Editing a minibinder against an OmpA family protein

The target is an OmpA family protein, with this sequence: MIRKIAIPLLTAVAISGCVTQKQYDRDMGAERQLNQQLSAEVQADRVKITQLNDRLRVTMEDELLFSEGGWEIHSNGKSVLDKIVPALQKTTDRRVEVEGYTDNVPIGAHLQHRFPSNWELSASRAAEVVKYLQKKGVDPSRLTAAGHGEYQPVASNATPVGRQQNRRTDIDLVPILKQ

The binder, a minibinder of 75 residues, starts out as: MLNDDELLDSFKVETDDYTVYAYYLRDKDGTLKNYLKVVPRGSDPSKITVILFPTGKKMDKDEVIKLVDEYFANQ

The two are predicted to dock like this:
């Protein structure tokens, strides 16, 4: 509709519309690809793909990625991450932030030597994901792991279902801010 | 800090908004990593805001400040 008018208008309006539409199309393409590749996990409510205002977020249950109480990525987790890598490699104009979260259950005594608290556990889980993504070819200069401990719940820690939802890892595709 | 990792170096950075306890570690696989514990300025060190594992070489104080500022700007 506006295409014929863009040339007689000063380029600011047409350029602004084209840049916005091009960025929107790229974000929708990555979101579509992820939904197609992870359709079984999304239907099982084990993965959630969310387009936020300024980022595309892939939320994964930790039980999908890691062995119980552990930080090492098991084979099912590697399979899920392998499906995400192509979208990360096609969106090289974005940073990749891996964010780890826990429920409020204290670290068991057996693991406290390795992880004094849920802060260290969440950070170590996120770091393992970053290491795997780097191994699969994601540029390490784009990658950061962050641990948030138990203090960013998305559901009630009073119920088993809520704690399961809090035990999660996010992979965010984040725009590079103007320098 | 991870208790099983070998500590190679550490330093503290204070800004108006936060304190960073920065550690340079070697894990059991021999991998070298930066570990940044970010705490609100003037708070008990246990009041962690976030822990960051930036990839790459050992960071100096200016690089830590730049990275932490960029991380919060992206949130």
């Amino acid at each position: 509709m506006i295409r014929k008018i863009a040339i007689p208008l000063l380029t600011a309006v047409a350029i602004s519309g084209c840049v916005t539409q091009k960025q929107y199309d790229r974000d929708m393409g990555a979101e579509r690809q992820l939904n197609q590749q992870l359709s079984a996990e999304v239907q099982a409510d084990r993965v959630k793909i969310t387009q936020l205002n300024d980022r595309l977020r892939v939320t994964m249950e930790d039980e999908l990625l890691f062995s119980e109480g552990g930080w090492e990525i098991h084979s099912n987790g590697k399979s899920v991450l392998d499906k995400i890598v192509p979208a990360l490699q096609k969106t090289t104009d974005r940073r990749v932030e891996v964010e780890g979260y826990t429920d409020n259950v204290p670290i068991g005594a057996h693991l406290q030597h390795r992880f004094p608290s849920n802060w260290e556990l969440s950070a170590s889980r996120a770091a393992e994901v970053v290491k795997y993504l780097q191994k699969k070819g994601v540029d390490p200069s784009r990658l950061t792991a962050a641990g948030h401990g138990e203090y960013q719940p998305v559901a009630s820690n009073a119920t088993p279902v809520g704690r399961q939802q809090n035990r999660r890892t996010d992979i965010d595709l984040v725009p590079i801010l103007k320098q | 800090m991870l208790n099983d990792d070998e500590l190679l170096d550490s330093f503290k950075v204070e800004t108006d908004d936060y304190t960073v306890y920065a550690y340079y570690l070697r894990d059991k696989d021999g991998t070298l990593k930066n570990y940044l514990k970010v705490v609100p300025r003037g708070s008990d060190p246990s009041k962690i805001t976030v822990i960051l594992f930036p990839t790459g070489k050992k960071m100096d104080k200016d690089e830590v400040i730049k990275l932490v500022d960029e991380y919060f700007a992206n949130q």

Every structure here is a prediction, and every effect on binding is computed from those structures rather than measured.

We begin with the edit L2I. The binder's L2 sits in a loop near the start of the chain, where it rests against the target's F115 and E120. With isoleucine there, the modelled interface improves, and this becomes the best design so far. I2 keeps the contact with F115 and trades E120 for the target's R114. The two side chains are equal in size, so the gain probably comes from shape, with the earlier branch of isoleucine suiting this surface.

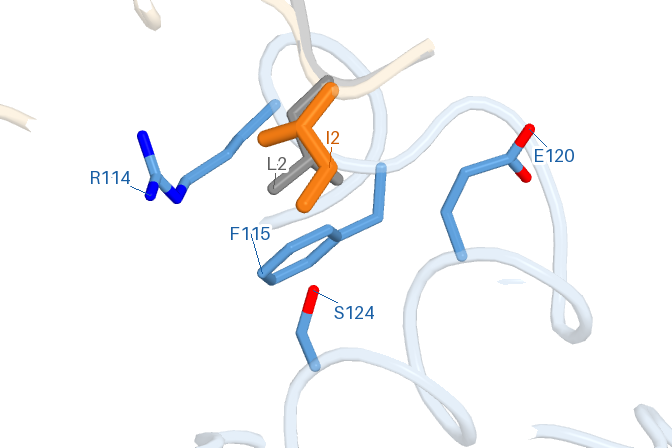
L2I beside the target's R114, F115 and E120, with the old side chain in gray, the new one in orange and target residues in blue. Each close-up shows one of several predicted models, with close polar atoms joined by dashes; the discussion ignores those that don't recur across predictions.

Next comes Y71P, in the binder's helix. Y71 lies against the target's E97, E99 and A146, and forms hydrogen bonds with E99 and H148. The modelled interface deteriorates sharply, so the tyrosine stays. The prediction cannot place this variant reliably, leaving us no new contacts to read. Proline lacks both the aromatic ring and the hydroxyl, and it tends to disrupt helices; any of these could contribute.

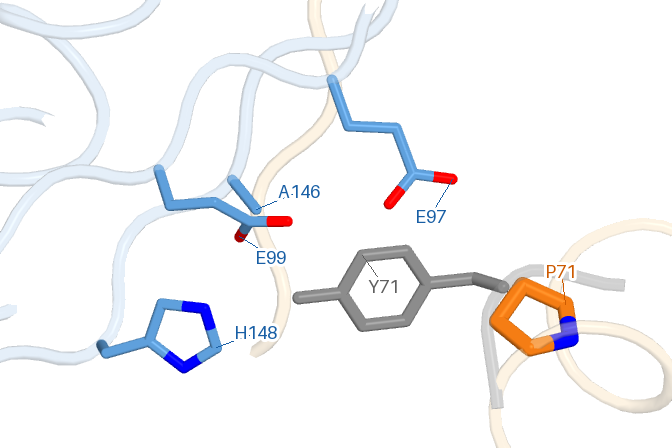
Y71P laid onto the earlier design's pose, near the target's E97, E99, A146 and H148.

Y71K replaces the same tyrosine, putting a positive charge beside the target's E97 and E99. Here the modelled interface deteriorates, and the edit is dropped. K71 does form salt bridges with both glutamates, but the binder shifts. It gains contact with the target's Y151, while its I51 leaves the target's W119 and A123. Complementary charge, it seems, cannot replace the packing and hydrogen bonding of tyrosine.

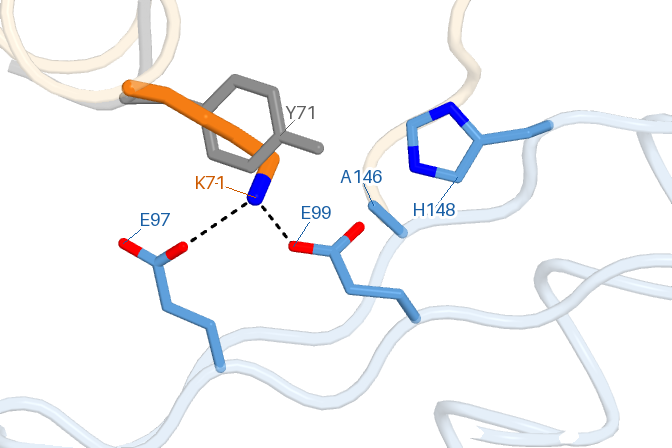
Y71K with the target's E97, E99, A146 and H148.

Now we move to the binder's fourth strand for L52F, where the leucine touches the target's A146. The result is a deterioration of the modelled interface, and we keep leucine. The phenylalanine reaches the target's T144 as well as A146, and the binder's Y35 gains a hydrogen bond to the target's E120. However, the binder's T55 loses its hydrogen bond to the backbone of the target's P140. Perhaps accommodating the ring disturbs the neighbouring loop.

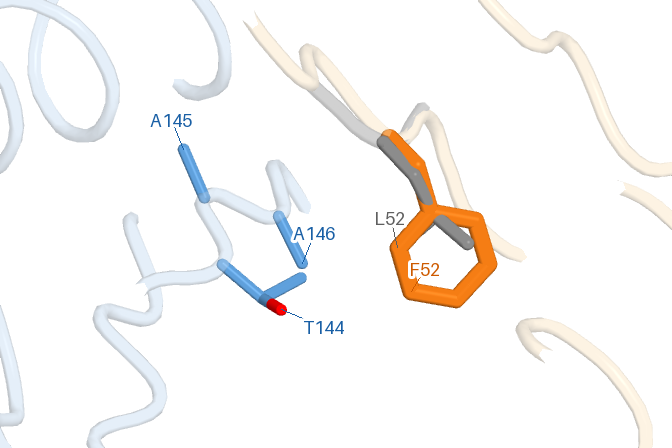
L52F alongside the target's T144, A145 and A146.

The next design combines T49V, F53V and N74S. On the binder's fourth strand, T49 only grazes the target's W119 and H148, while F53 lies on A123 and A127 and pairs its backbone with A145. In the binder's helix, N74 touches the target's V174 and L177, and its backbone hydrogen bonds to R55. Together the edits improve the modelled interface, and all three are carried forward.

V49 now rests on the target's A146 and H148. S74 keeps the bond to R55 and adds hydrogen bonds to the target's R95 and E97. V53 makes no lasting contact: the binder has shifted, and its L52 takes over the place F53 held, as though the strand had slid along by one residue. The new packing, the new hydrogen bonds and the shift could each help, so we cannot credit any single edit.

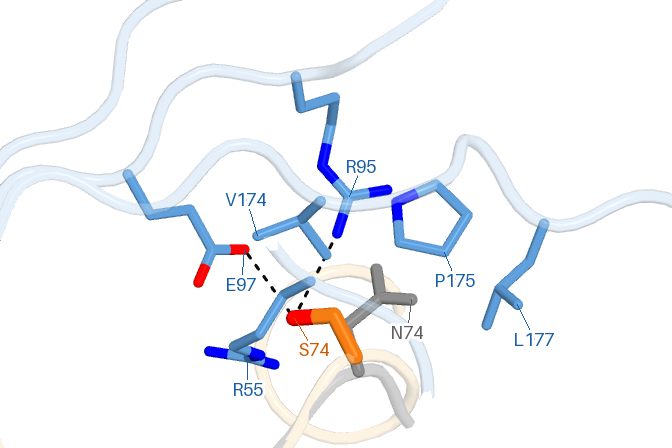
N74S among the target's R55, R95, E97, V174 and L177.

Another combination is N3D, Y35W and V49I. The binder's loop residue N3 hydrogen bonds to the backbone of the target's H113 and R114. Y35, on the binder's third strand, touches and hydrogen bonds to the target's E120, and V49 meets its A146 and H148. The modelled interface deteriorates badly, and none of these edits is kept. D3 merely touches H113, W35 lies against E120 and A123 without a hydrogen bond, and I49 retains only H148. The missing hydrogen bonds are a plausible cause, though the edits' effects cannot be separated.

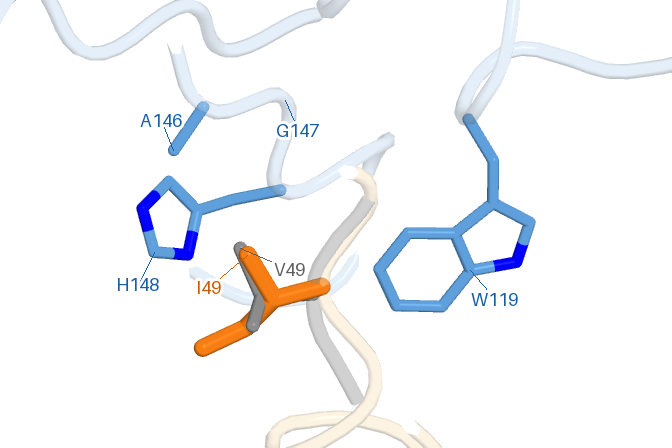
V49I near the target's W119, A146, G147 and H148.

What about I2W? In the best design so far, the binder's I2 sits against the target's R114 and F115. With tryptophan, the modelled interface deteriorates, so isoleucine remains. W2 touches F115 and E120, much as the original leucine did, and gives up R114. This suggests that fitting against R114 and F115 together matters more than offering a larger nonpolar surface.

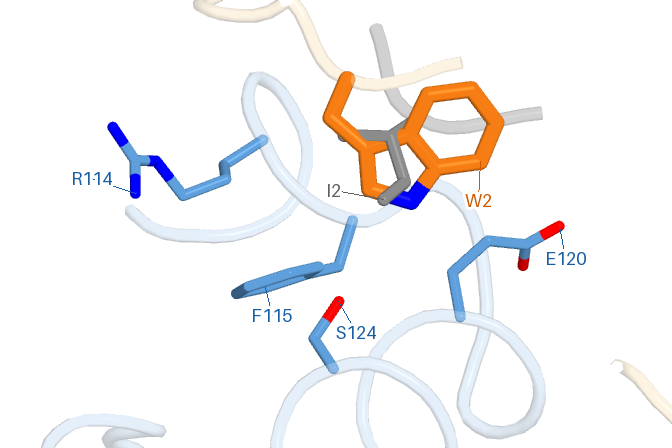
I2W with the target's R114, F115, E120 and S124.

In the same binder loop, D5N changes an aspartate that forms a salt bridge with the target's R114. A large deterioration of the modelled interface follows, and the aspartate stays. N5 finds no stable partner, and the binder's Y35 and V49 lose some of their packing. Because asparagine is close to aspartate in size and shape, the likeliest explanation is the loss of negative charge opposite the arginine.

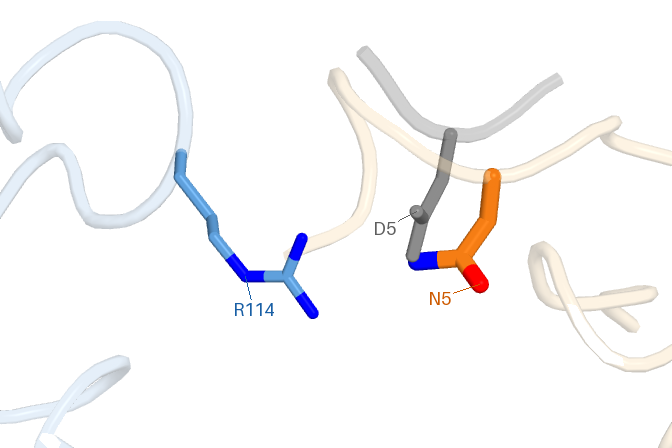
D5N and the target's R114.

We return to the fourth strand with L52I. Since the shift, the binder's L52 lies on A123 and A127 of a target helix, with a backbone hydrogen bond to the target's A145. The modelled interface improves, making this the best design so far. I52 keeps all of those partners, so the contacts alone do not explain the gain. Isoleucine generally favors strands, and it may steady the backbone pairing. The earlier phenylalanine faced different surroundings, so it is not a direct comparison.

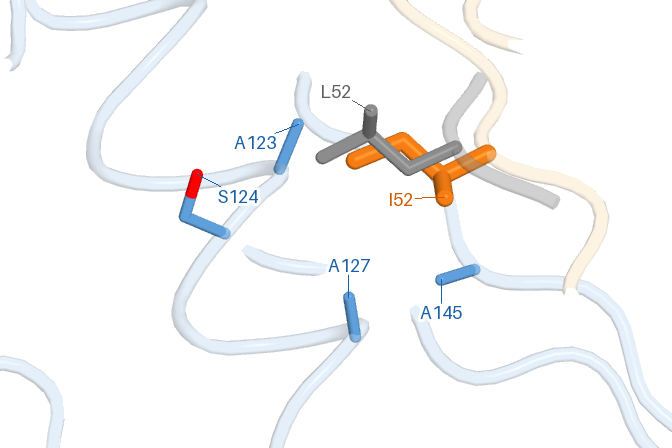
L52I beside the target's A123, S124, A127 and A145.

P45L alters a binder loop where proline leans on the target's W119 and Y151. The modelled interface is essentially unchanged, and proline is retained. Leucine touches the same aromatic residues, which suggests that either nonpolar side chain can cover this patch and that the rigidity of proline is not essential here.

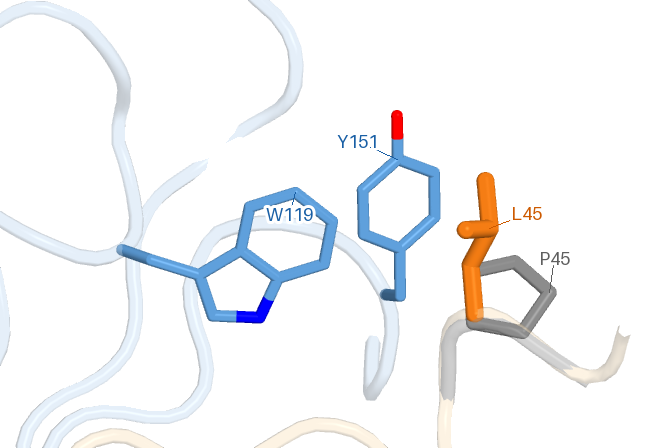
P45L next to the target's W119 and Y151.

With D4E, we lengthen a binder side chain that both touches the target's R114 and forms a salt bridge with it. The modelled interface holds about level, so D4 stays. E4 preserves the salt bridge, while its packing moves to the target's H113, with which it also makes a hydrogen bond. With the charge conserved, there appears to be some freedom in length.

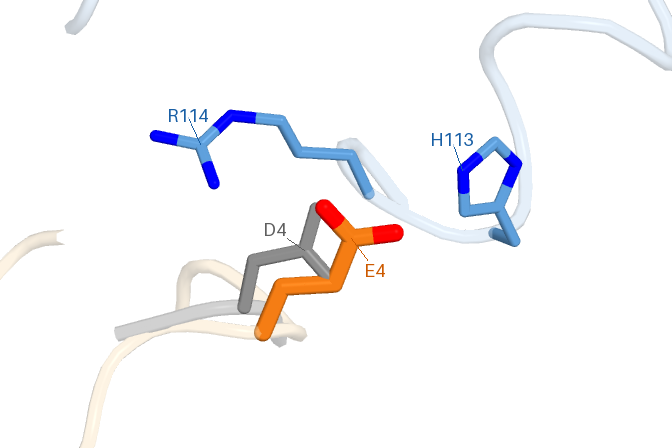
D4E with the target's H113 and R114.

Next is I51Y, on the fourth strand. In the current pose, the binder's I51 only brushes the target's T144, A145 and A146. This edit makes the modelled interface deteriorate severely, and it is discarded. Y51 does settle against A146, but the binder's Y71 loses both its packing and its hydrogen bond with the target's E99. Since Y71 also uses A146, the new ring may be crowding a more valuable neighbour.

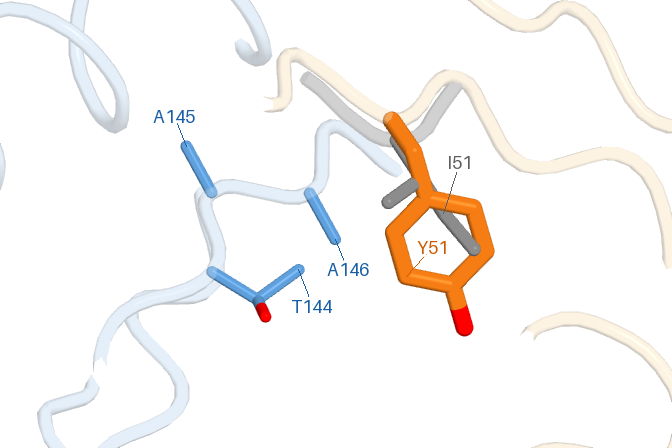
I51Y alongside the target's T144, A145 and A146.

I2K places a lysine where the binder's isoleucine meets the target's R114 and F115. The modelled interface deteriorates, and we stay with I2. Lysine still touches both residues, but the binder's N3 loses its backbone hydrogen bond to R114, and D5 loses its salt bridge. A positive charge so near the arginine probably unsettles the loop around it.

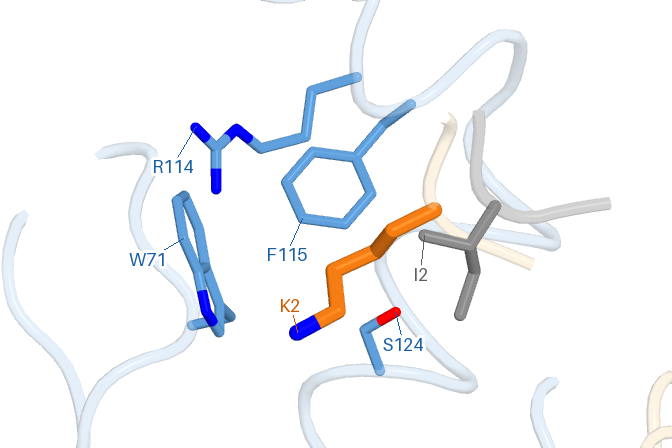
I2K near the target's W71, R114, F115 and S124.

Back in the binder's helix, Y71I replaces the tyrosine that lies on the target's E97, E99 and A146 and hydrogen bonds to E99 and H148. We see the modelled interface deteriorate greatly, and the edit is set aside. I71 makes only glancing contact with the target's R95 and E97, and even the binder's distant D5 loses its salt bridge. Isoleucine seems to lack the reach and the polar tip that this site calls for.

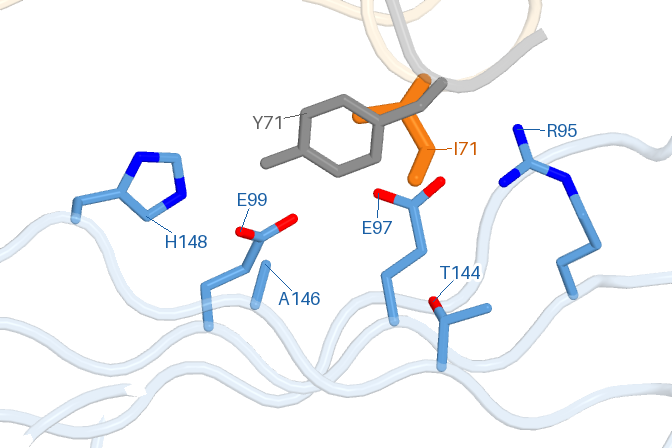
Y71I among the target's R95, E97, E99, A146 and H148.

Y71A puts a methyl group in place of that tyrosine, whose target partners are E97, E99, A146 and H148. The deterioration of the modelled interface is large, and Y71 remains. Alanine has no persistent contact with the target, and the binder's S74 and Q75 both lose their hydrogen bonds to E97. Tyrosine may therefore also hold the end of the binder in position.

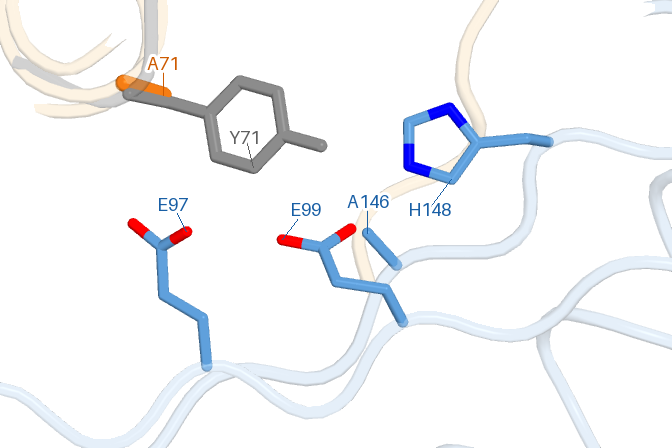
Y71A with the target's E97, E99, A146 and H148.

Now consider P54L, in the binder loop after the fourth strand, where proline touches the target's V130. The modelled interface improves, and the edit is kept. L54 holds on to V130 and also reaches A127 and K131 on the same target helix. The longer side chain probably extends the nonpolar packing begun by the binder's I52, with the hydrocarbon portion of K131 offering some of that surface.

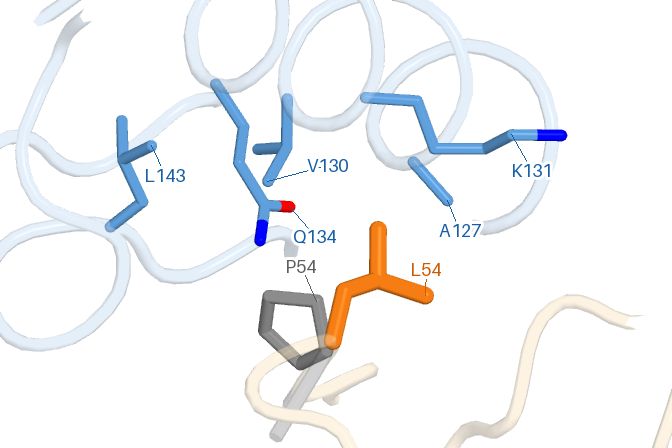
P54L beside the target's A127, V130, K131, Q134 and L143.

That gives us the best design overall, carrying L2I, T49V, L52I, F53V, P54L and N74S. Its modelled interface is greatly improved over the start and is predicted with confidence.

Its sequence is: MINDDELLDSFKVETDDYTVYAYYLRDKDGTLKNYLKVVPRGSDPSKIVVIIVLTGKKMDKDEVIKLVDEYFASQ

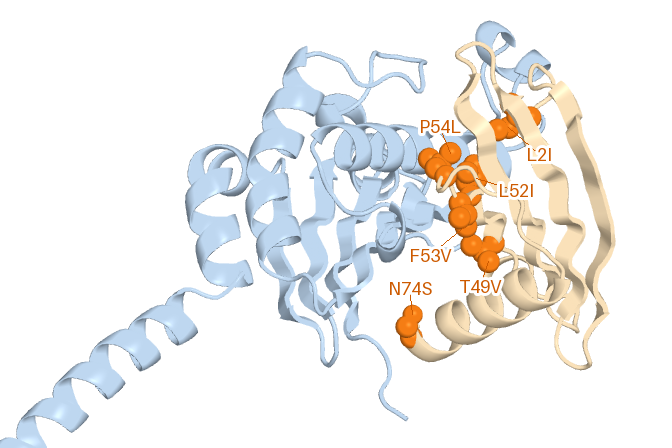
The whole final complex, with the target in pale blue, the binder in pale orange and the side chains that differ from the start as orange spheres.

So what does this target want from a binder? The predictions favor a strand that pairs with the target's backbone at A145 and G147, here through the binder's I52 and V50. Their branched, nonpolar side chains cover the target's W119, A123 and A127, and leucine at binder position 54 continues the packing to V130 and K131. At binder position 45, either proline or leucine serves against the target's W119 and Y151.

Around the target's R114, the predictions favor an acidic binder loop, with aspartate at position 5, either acidic residue at position 4, and isoleucine at position 2. At the target's E97, E99 and H148, they favor tyrosine at binder position 71 over every replacement tried. Hydrogen bonds from the binder's N3, Y35 and S74 accompany the best predicted interface, though none is tested alone.

The things to avoid, by these predictions, are removing the charge at binder position 5, putting lysine or tryptophan at position 2, replacing Y71, and adding aromatic bulk at strand positions that face the target's A146. An edit can add a local contact and still weaken predicted binding when established contacts elsewhere are lost.